# Mutating a minibinder against an HTH iclR-type domain-containing protein

The target was an HTH iclR-type domain-containing protein from Halobacteria.

Target sequence: MATKSKTMDDEPEGQVVLGLLGDHPKTKMLLALLTNPDRDYNLSDIARMADADRSTIHRHIDDLLEYGVIKKTRKAGNAWMYQIDKDNGAAEAFANFEWEAIKALGESRDGDE

Starting binder sequence: MTDEERIRRDARILKRVLRRSGFPLTKETVTVENVMKHPRGGSILIYQPPEEVERLIEALRELL

A model of the two together, with the target as the first chain:
Amino acid sequence: MATKSKTMDDEPEGQVVLGLLGDHPKTKMLLALLTNPDRDYNLSDIARMADADRSTIHRHIDDLLEYGVIKKTRKAGNAWMYQIDKDNGAAEAFANFEWEAIKALGESRDGDE
Amino acid sequence: MTDEERIRRDARILKRVLRRSGFPLTKETVTVENVMKHPRGGSILIYQPPEEVERLIEALRELL
Repeated sequence: MATKSKTMDDEPEGQVVLGLLGDHPKTKMLLALLTNPDRDYNLSDIARMADADRSTIHRHIDDLLEYGVIKKTRKAGNAWMYQIDKDNGAAEAFANFEWEAIKALGESRDGDE
Repeated sequence: MTDEERIRRDARILKRVLRRSGFPLTKETVTVENVMKHPRGGSILIYQPPEEVERLIEALRELL
């Protein structure tokens, strides 16, 4: 038995990318860092913002560094700080993708009425 | 769709995004400067051409 709701009011705009691509830790990390692109964060902050445990974040941070979408900024005590790399073309494409996805969903919902 | 119709549609979507993020939506507050310095407005528009941002903001103001 399937009852389908067409209401979209429970989908925050910041979650559009997760709805489209899936709920992966790396995607959540990028979205979290992109929200404040001029600020750096330690791994515990990233884990909280991405709603993922710290071990999961730790496993994926090296991939994001390898592609250059994030960068290390400084060491605070024994912990590195990380930030979105605003000059990286993939980071730019991801931000543009998010805006396009937001627009696409908004257009589809308007057309359903 | 004409380019003007596209901008107006996009402005309606931007209005919804800003409202849900707590941005005050008045003709006084809806300026390029204020929207771009707001975390949600800035993060989704950071890479848009300045001309596009200006058109979006003006269209948004017309919706108020």

All structures and outcomes here were predicted computationally, and none was tested by experiment.

## 1. Asparagine in place of Arg20

Asparagine in place of Arg20, in the binder's first helix, left predicted binding about the same. Arginine had formed a salt bridge with target Glu13 and a hydrogen bond to the backbone of target Asp9. Asparagine hydrogen-bonded to Glu13 instead, suggesting that the positive charge was dispensable. The starting design remained the reference, the best design so far and the basis for the next mutant.

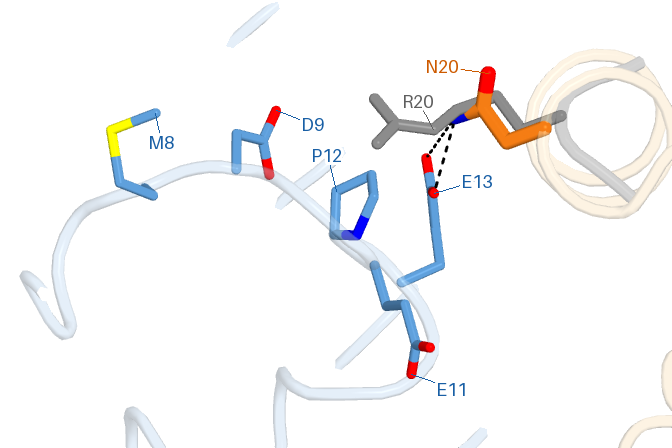
Asparagine in place of Arg20 near target Asp9 and Glu13, with the old side chain gray, the new one orange and target residues blue. The close-ups each come from a single predicted structure, whose polar contacts are dashed; the text follows the consensus of the predictions, so the two can differ.

## 2. Lysine in place of Gly42

With lysine in place of Gly42, in the third helix, the binder showed a gain in predicted affinity. Glycine had made no consistent contact, whereas lysine lay against target Pro37 and Asp38 and formed a salt bridge with the aspartate. That pairing probably outweighed both the nearby positive charge of target Lys86 and a lost contact between binder Leu45 and target Trp99. This mutant became the reference.

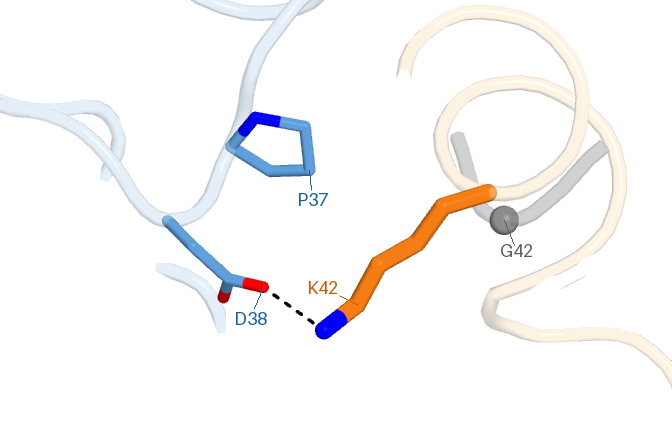
Lysine in place of Gly42, beside target Pro37 and Asp38.

## 3. Glutamate in place of Arg20

The mutant with glutamate in place of Arg20 was predicted to perform on a par with the reference. Contact with target Pro12 survived, but the hydrogen bond to target Asp9 disappeared, and the salt bridge with target Glu13 gave way to neighboring negative charges. Even charge reversal therefore seemed to matter little here. The reference stayed.

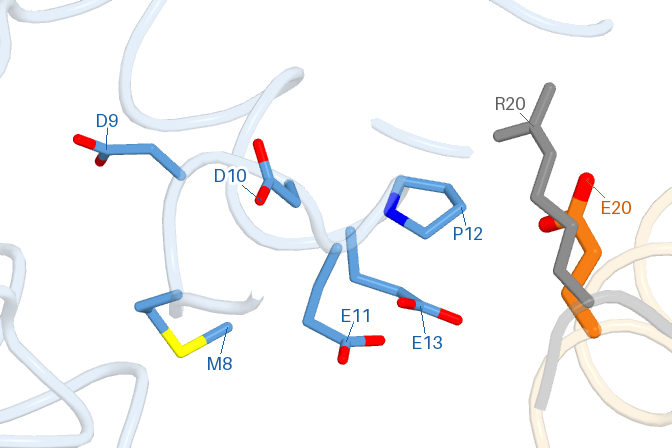
Glutamate in place of Arg20, near target Asp9, Pro12 and Glu13.

## 4. Mutations at Leu14, Lys42 and Tyr47

With phenylalanine in place of Leu14, leucine in place of Lys42 and lysine in place of Tyr47, predicted binding deteriorated sharply. The complex could not be modelled reliably, and the mutant was dropped. In the reference, binder Leu14 had touched target Trp99, while Tyr47, in a binder loop, had hydrogen-bonded to the target's backbone at Lys86 and rested against its Glu92 and Ala95. Removing both the tyrosine and the Lys42 salt bridge was plausibly costly, but no single mutation could be blamed.

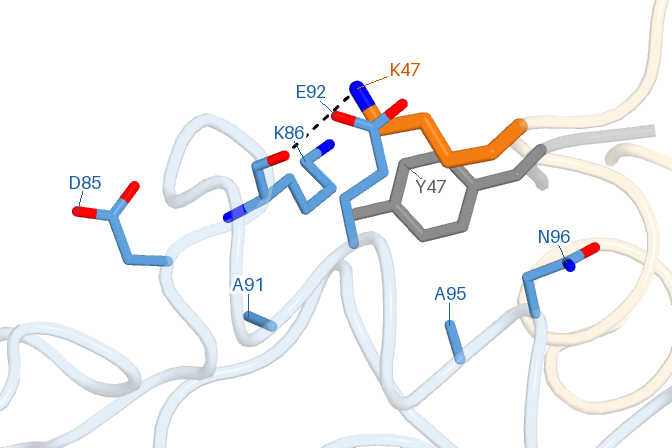
Lysine in place of Tyr47, with target Lys86, Glu92 and Ala95.

## 5. Methionine in place of Leu14

Methionine in place of Leu14, in the first helix, yielded a looser predicted binder and was not kept. Leucine had sat against target Trp99, which methionine only grazed. The flexible, unbranched chain perhaps fitted the indole ring less well, so hydrophobicity alone seemed insufficient.

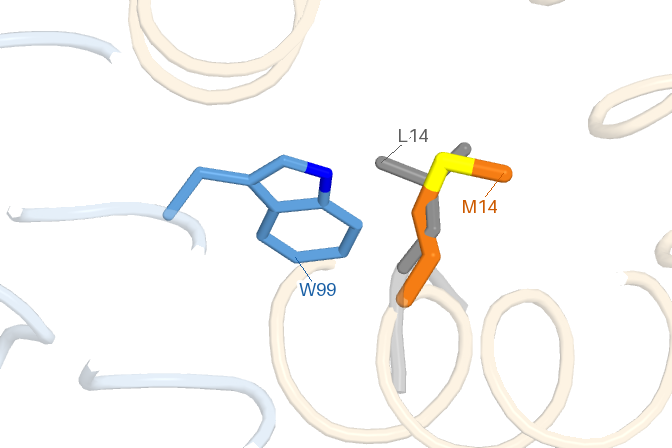
Methionine in place of Leu14, beside target Trp99.

## 6. Mutations at Lys42, Ser43 and Tyr47

Glycine in place of Lys42, leucine in place of Ser43 and phenylalanine in place of Tyr47 produced far weaker predicted binding. No dependable binding arrangement emerged, and the reference stood. The mutations removed the charge that paired with target Asp38, enlarged a residue lying against target Thr35 and Pro37, and deleted the tyrosine hydroxyl. Since the starting design had formed a modelled interface with Gly42, that reversion was unlikely to be the whole explanation.

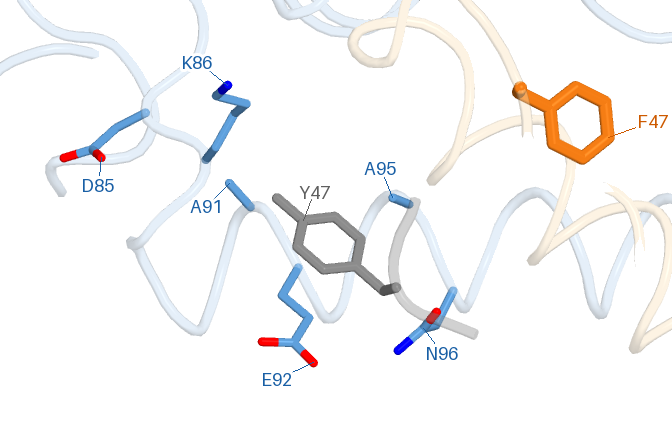
Phenylalanine in place of Tyr47, overlaid on the reference pose near target Lys86, Glu92 and Ala95.

## 7. Tyrosine in place of Lys42

With tyrosine in place of Lys42, the binder showed a large loss in predicted affinity. Its placement on the target became uncertain, and lysine was retained. Tyrosine could not supply a salt bridge to target Asp38, but neither had the original glycine, so the bulky ring may have brought a further problem of fit.

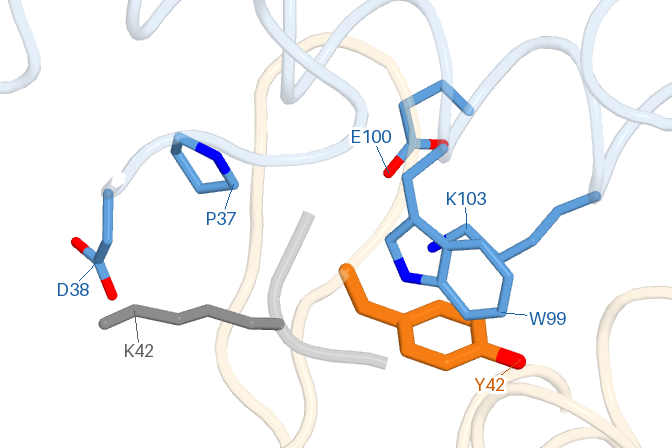
Tyrosine in place of Lys42, overlaid on the reference pose near target Pro37 and Asp38.

## 8. Mutations at Leu14, Arg16 and Ser21

The mutant with phenylalanine in place of Leu14, asparagine in place of Arg16 and alanine in place of Ser21 was predicted to outperform the reference. All three first-helix mutations were carried forward.

Phenylalanine maintained contact with target Trp99. Asparagine gave up a salt bridge with target Asp9 and only brushed target Glu13, while binder position 21 made no lasting contact in either form. Binder Asp10 also lost its salbridge with target Lys103. Aromatic packing or alanine's preference for helices might have compensated, but the contributions were not separated.

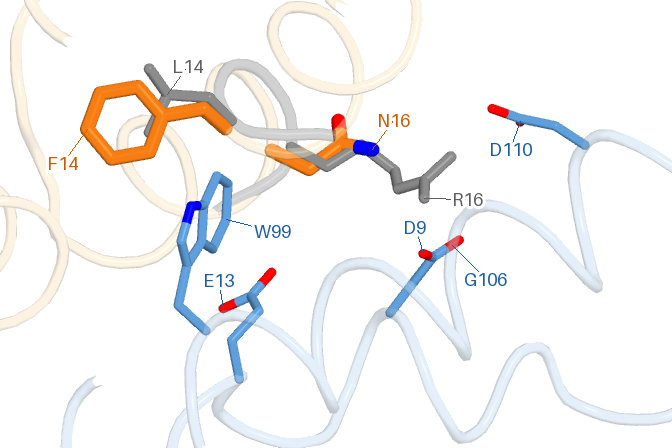
Asparagine in place of Arg16 and phenylalanine in place of Leu14, with target Asp9, Glu13 and Trp99.

## 9. Lysine in place of Arg40

With lysine in place of Arg40, in the third helix, predicted binding deteriorated. Arginine had formed a salt bridge with target Glu98, whereas lysine lay against target Glu13. Target Pro37 also exchanged contact with binder Lys42 for contact with binder Ile46. Because the charge was conserved, arginine's reach and broad guanidinium group probably mattered. Arg40 stayed.

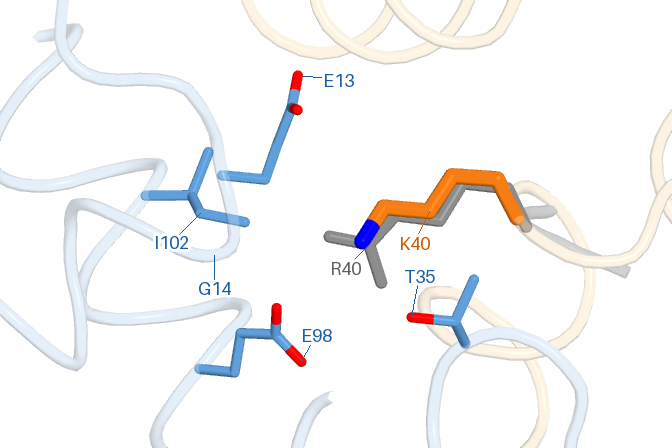
Lysine in place of Arg40, with target Glu13 and Glu98.

## 10. Mutations at Val17, Arg20 and Arg40

Serine in place of Val17, histidine in place of Arg20 and isoleucine in place of Arg40 yielded a much looser predicted binder, which was set aside. Serine lost valine's contact with target Glu13 and scarcely reached target Ile102. Histidine met target Pro12, whereas arginine in this reference had hydrogen-bonded to the backbone of target Glu11. Isoleucine forfeited the salt bridge with target Glu98. Given the earlier tolerance at position 20, the other two mutations were likelier causes.

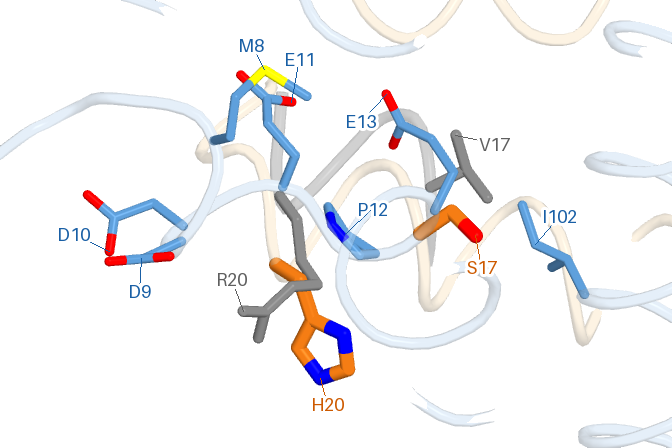
Histidine in place of Arg20 and serine in place of Val17, with target Glu11, Pro12, Glu13 and Ile102.

## 11. Alanine in place of Ser43

Alanine in place of Ser43, in the third helix, produced far weaker predicted binding. Serine had nestled against target Thr35 and Pro37, and the mutant could not be positioned with confidence. Only a hydroxyl had been removed, suggesting a polar role, although the reference's contacts did not explain so large an effect. Serine was kept.

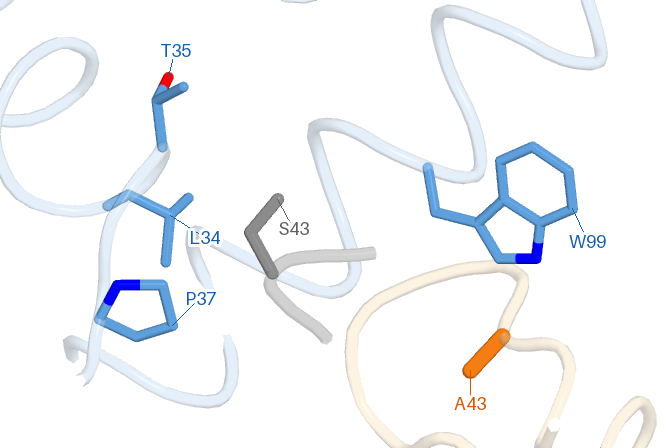
Alanine in place of Ser43, overlaid on the reference pose near target Leu34, Thr35 and Pro37.

## 12. Valine in place of Ile44

With valine in place of Ile44, also in the third helix, the binder lost predicted affinity, leaving the reference unchanged. Both side chains touched target Trp99, so the contacts offered no clear explanation. Valine, one carbon smaller, may have buried less hydrophobic surface.

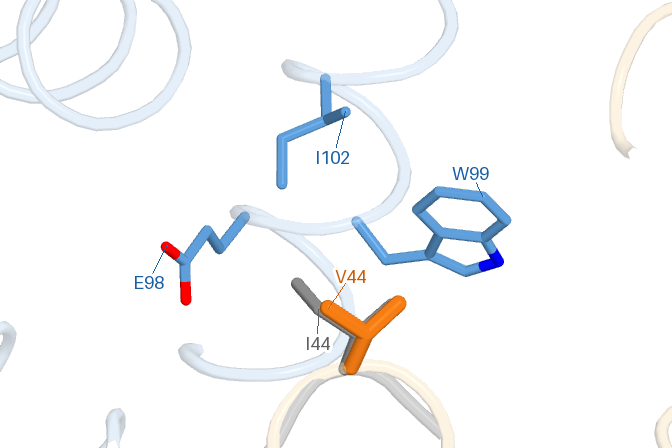
Valine in place of Ile44, beside target Trp99 and Ile102.

## 13. Mutations at Lys42, Tyr47 and Gln48

The mutant with tryptophan in place of Lys42, lysine in place of Tyr47 and leucine in place of Gln48 was predicted to perform far worse than the reference. It gave no trustworthy complex and was discarded. Gln48, in the binder's loop, had touched target Trp99 and hydrogen-bonded to target Asn96. Leucine's side chain could offer no such bond, but the simultaneous loss of Lys42 and Tyr47 obscured its share of the damage.

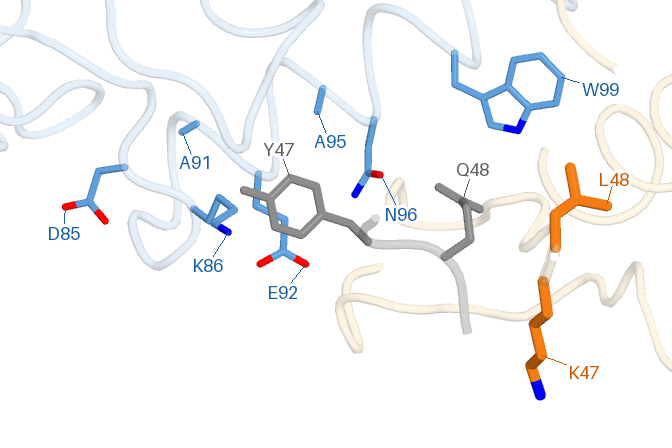
Lysine in place of Tyr47 and leucine in place of Gln48, overlaid on the reference pose near target Lys86, Glu92, Asn96 and Trp99.

## 14. Tyrosine in place of Asp10

With tyrosine in place of Asp10, in the first helix, predicted binding worsened. Both residues rested against target Lys103, and the reference already lacked a salt bridge there, so the contacts left the result unexplained. A negative charge may still have helped near that lysine. Aspartate was retained.

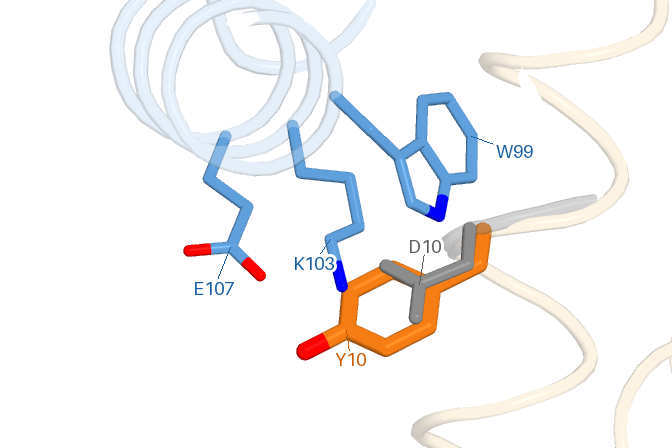
Tyrosine in place of Asp10, with target Trp99, Lys103 and Glu107.

## 15. Mutations at Asn16, Arg20 and Arg40

Alanine in place of Asn16, serine in place of Arg20 and tyrosine in place of Arg40 yielded a looser predicted binder, and none was adopted. Alanine and serine made little or no contact, and the hydrogen bond to target Glu11 vanished. Tyrosine settled against target Glu13 without replacing the salbridge to target Glu98. Losing that bridge was a plausible cause, shared with the other position 40 mutants but not isolated here.

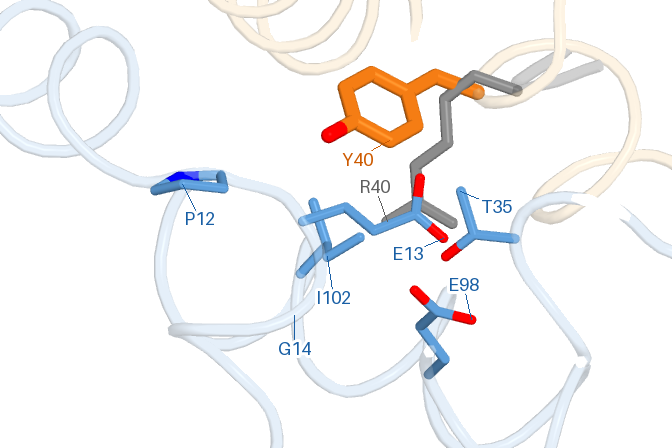
Tyrosine in place of Arg40, with target Glu13 and Glu98.

## 16. Methionine in place of Ile46

Methionine in place of Ile46, in the third helix, produced much tighter predicted binding. Isoleucine had contacted target Lys86, while methionine reached both Lys86 and Pro37. Binder Ser43 also gained a hydrogen bond to the backbone of target Leu34. Ile46 had touched Pro37 in several poorer mutants, so that contact alone seemed insufficient; methionine's flexibility perhaps let the helix seat better. This mutant became the reference.

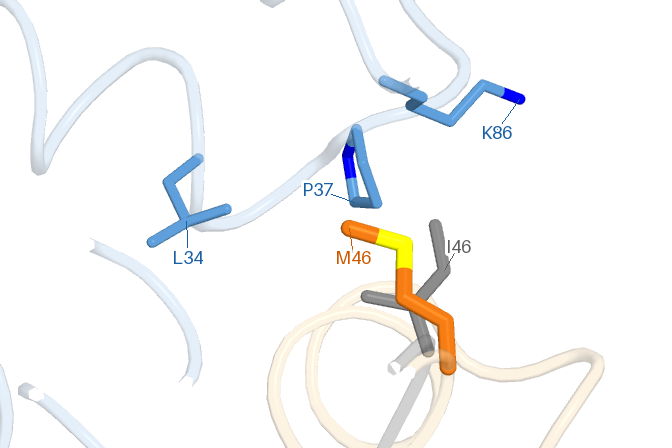
Methionine in place of Ile46, with target Leu34, Pro37 and Lys86.

## 17. Glutamine in place of Arg20

With glutamine in place of Arg20, the binder roughly matched the reference in predicted affinity. Arginine now only skimmed target Glu13, whereas glutamine lay against it and formed a hydrogen bond. The added bond brought no evident benefit, consistent with a permissive position, and the reference stayed.

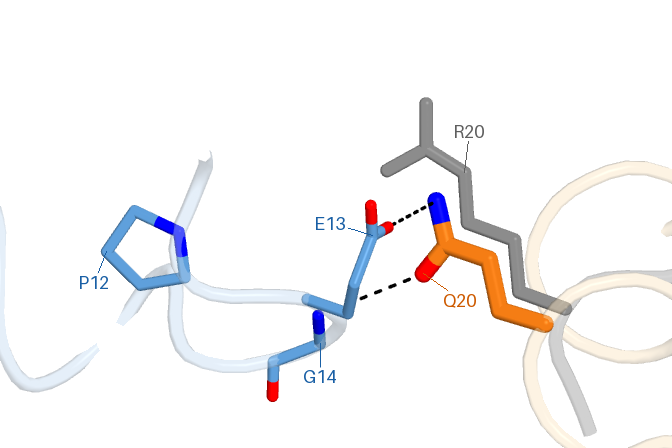
Glutamine in place of Arg20, near target Pro12, Glu13 and Gly14.

## 18. Alanine in place of Ile44

The mutant with alanine in place of Ile44 was predicted to perform far worse than the reference and was not kept. Alanine hardly reached target Trp99, and binder Ser43 lost its hydrogen bond to target Leu34. New contacts, from binder Leu45 to target Trp99 and binder Arg20 to target Glu13, did not compensate. Together with the valine mutant, this suggested that the penalty grew as the side chain shrank.

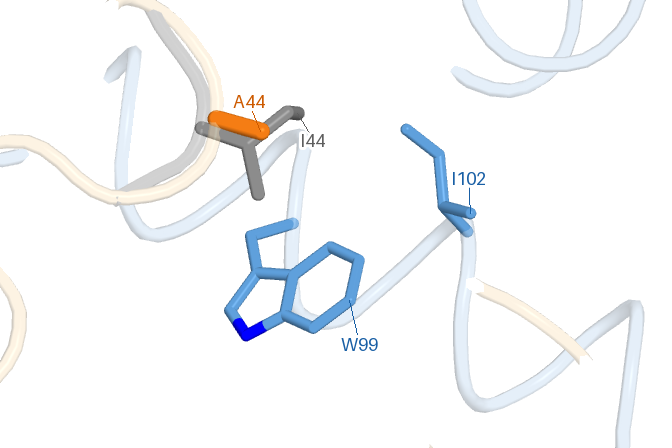
Alanine in place of Ile44, beside target Trp99 and Ile102.

## The final design and what the target favors

The best design was mutant 16, predicted to bind far better than the start. It carried phenylalanine in place of Leu14, asparagine in place of Arg16, alanine in place of Ser21, lysine in place of Gly42 and methionine in place of Ile46.

Final binder sequence: MTDEERIRRDARIFKNVLRRAGFPLTKETVTVENVMKHPRGKSILMYQPPEEVERLIEALRELL

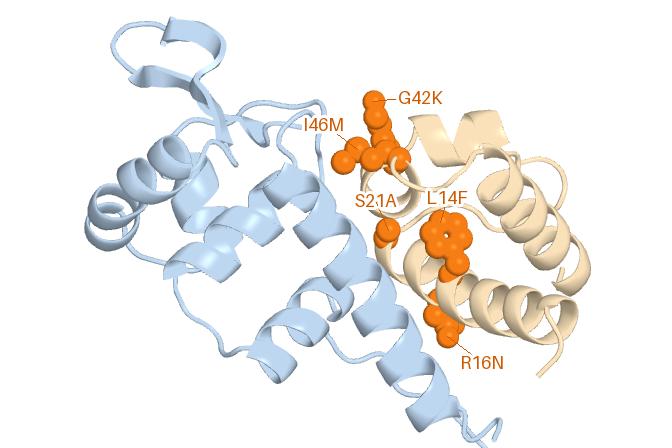
The whole final complex, with the target pale blue, the binder pale orange and side chains that differ from the start as orange spheres.

The predictions favored substantial hydrophobic side chains around target Trp99, supplied by binder Ile13, Phe14 and Ile44. Shrinking position 44 or placing methionine at 14 was unfavorable. Ile13 was never varied, and Phe14 was never tested alone.

Along the binder's third helix, they favored arginine at 40 for target Glu98, lysine at 42 for target Asp38, serine at 43 near the target's Leu34 backbone, and methionine at 46 against target Pro37 and Lys86. Changes to avoid included tyrosine at 42 and even the seemingly mild lysine at 40 or alanine at 43.

In the binder's loop, the modelled hydrogen bonds to target Lys86 and Asn96 argued for keeping Tyr47 and Gln48, although these were mutated only in combinations. On the first helix, aspartate was preferred to tyrosine at 10, and the unvaried Arg9 paired with target Glu107. Position 20 accepted positive, neutral and negative polar residues about equally, so its salt bridges and hydrogen bonds were a poor guide to predicted affinity.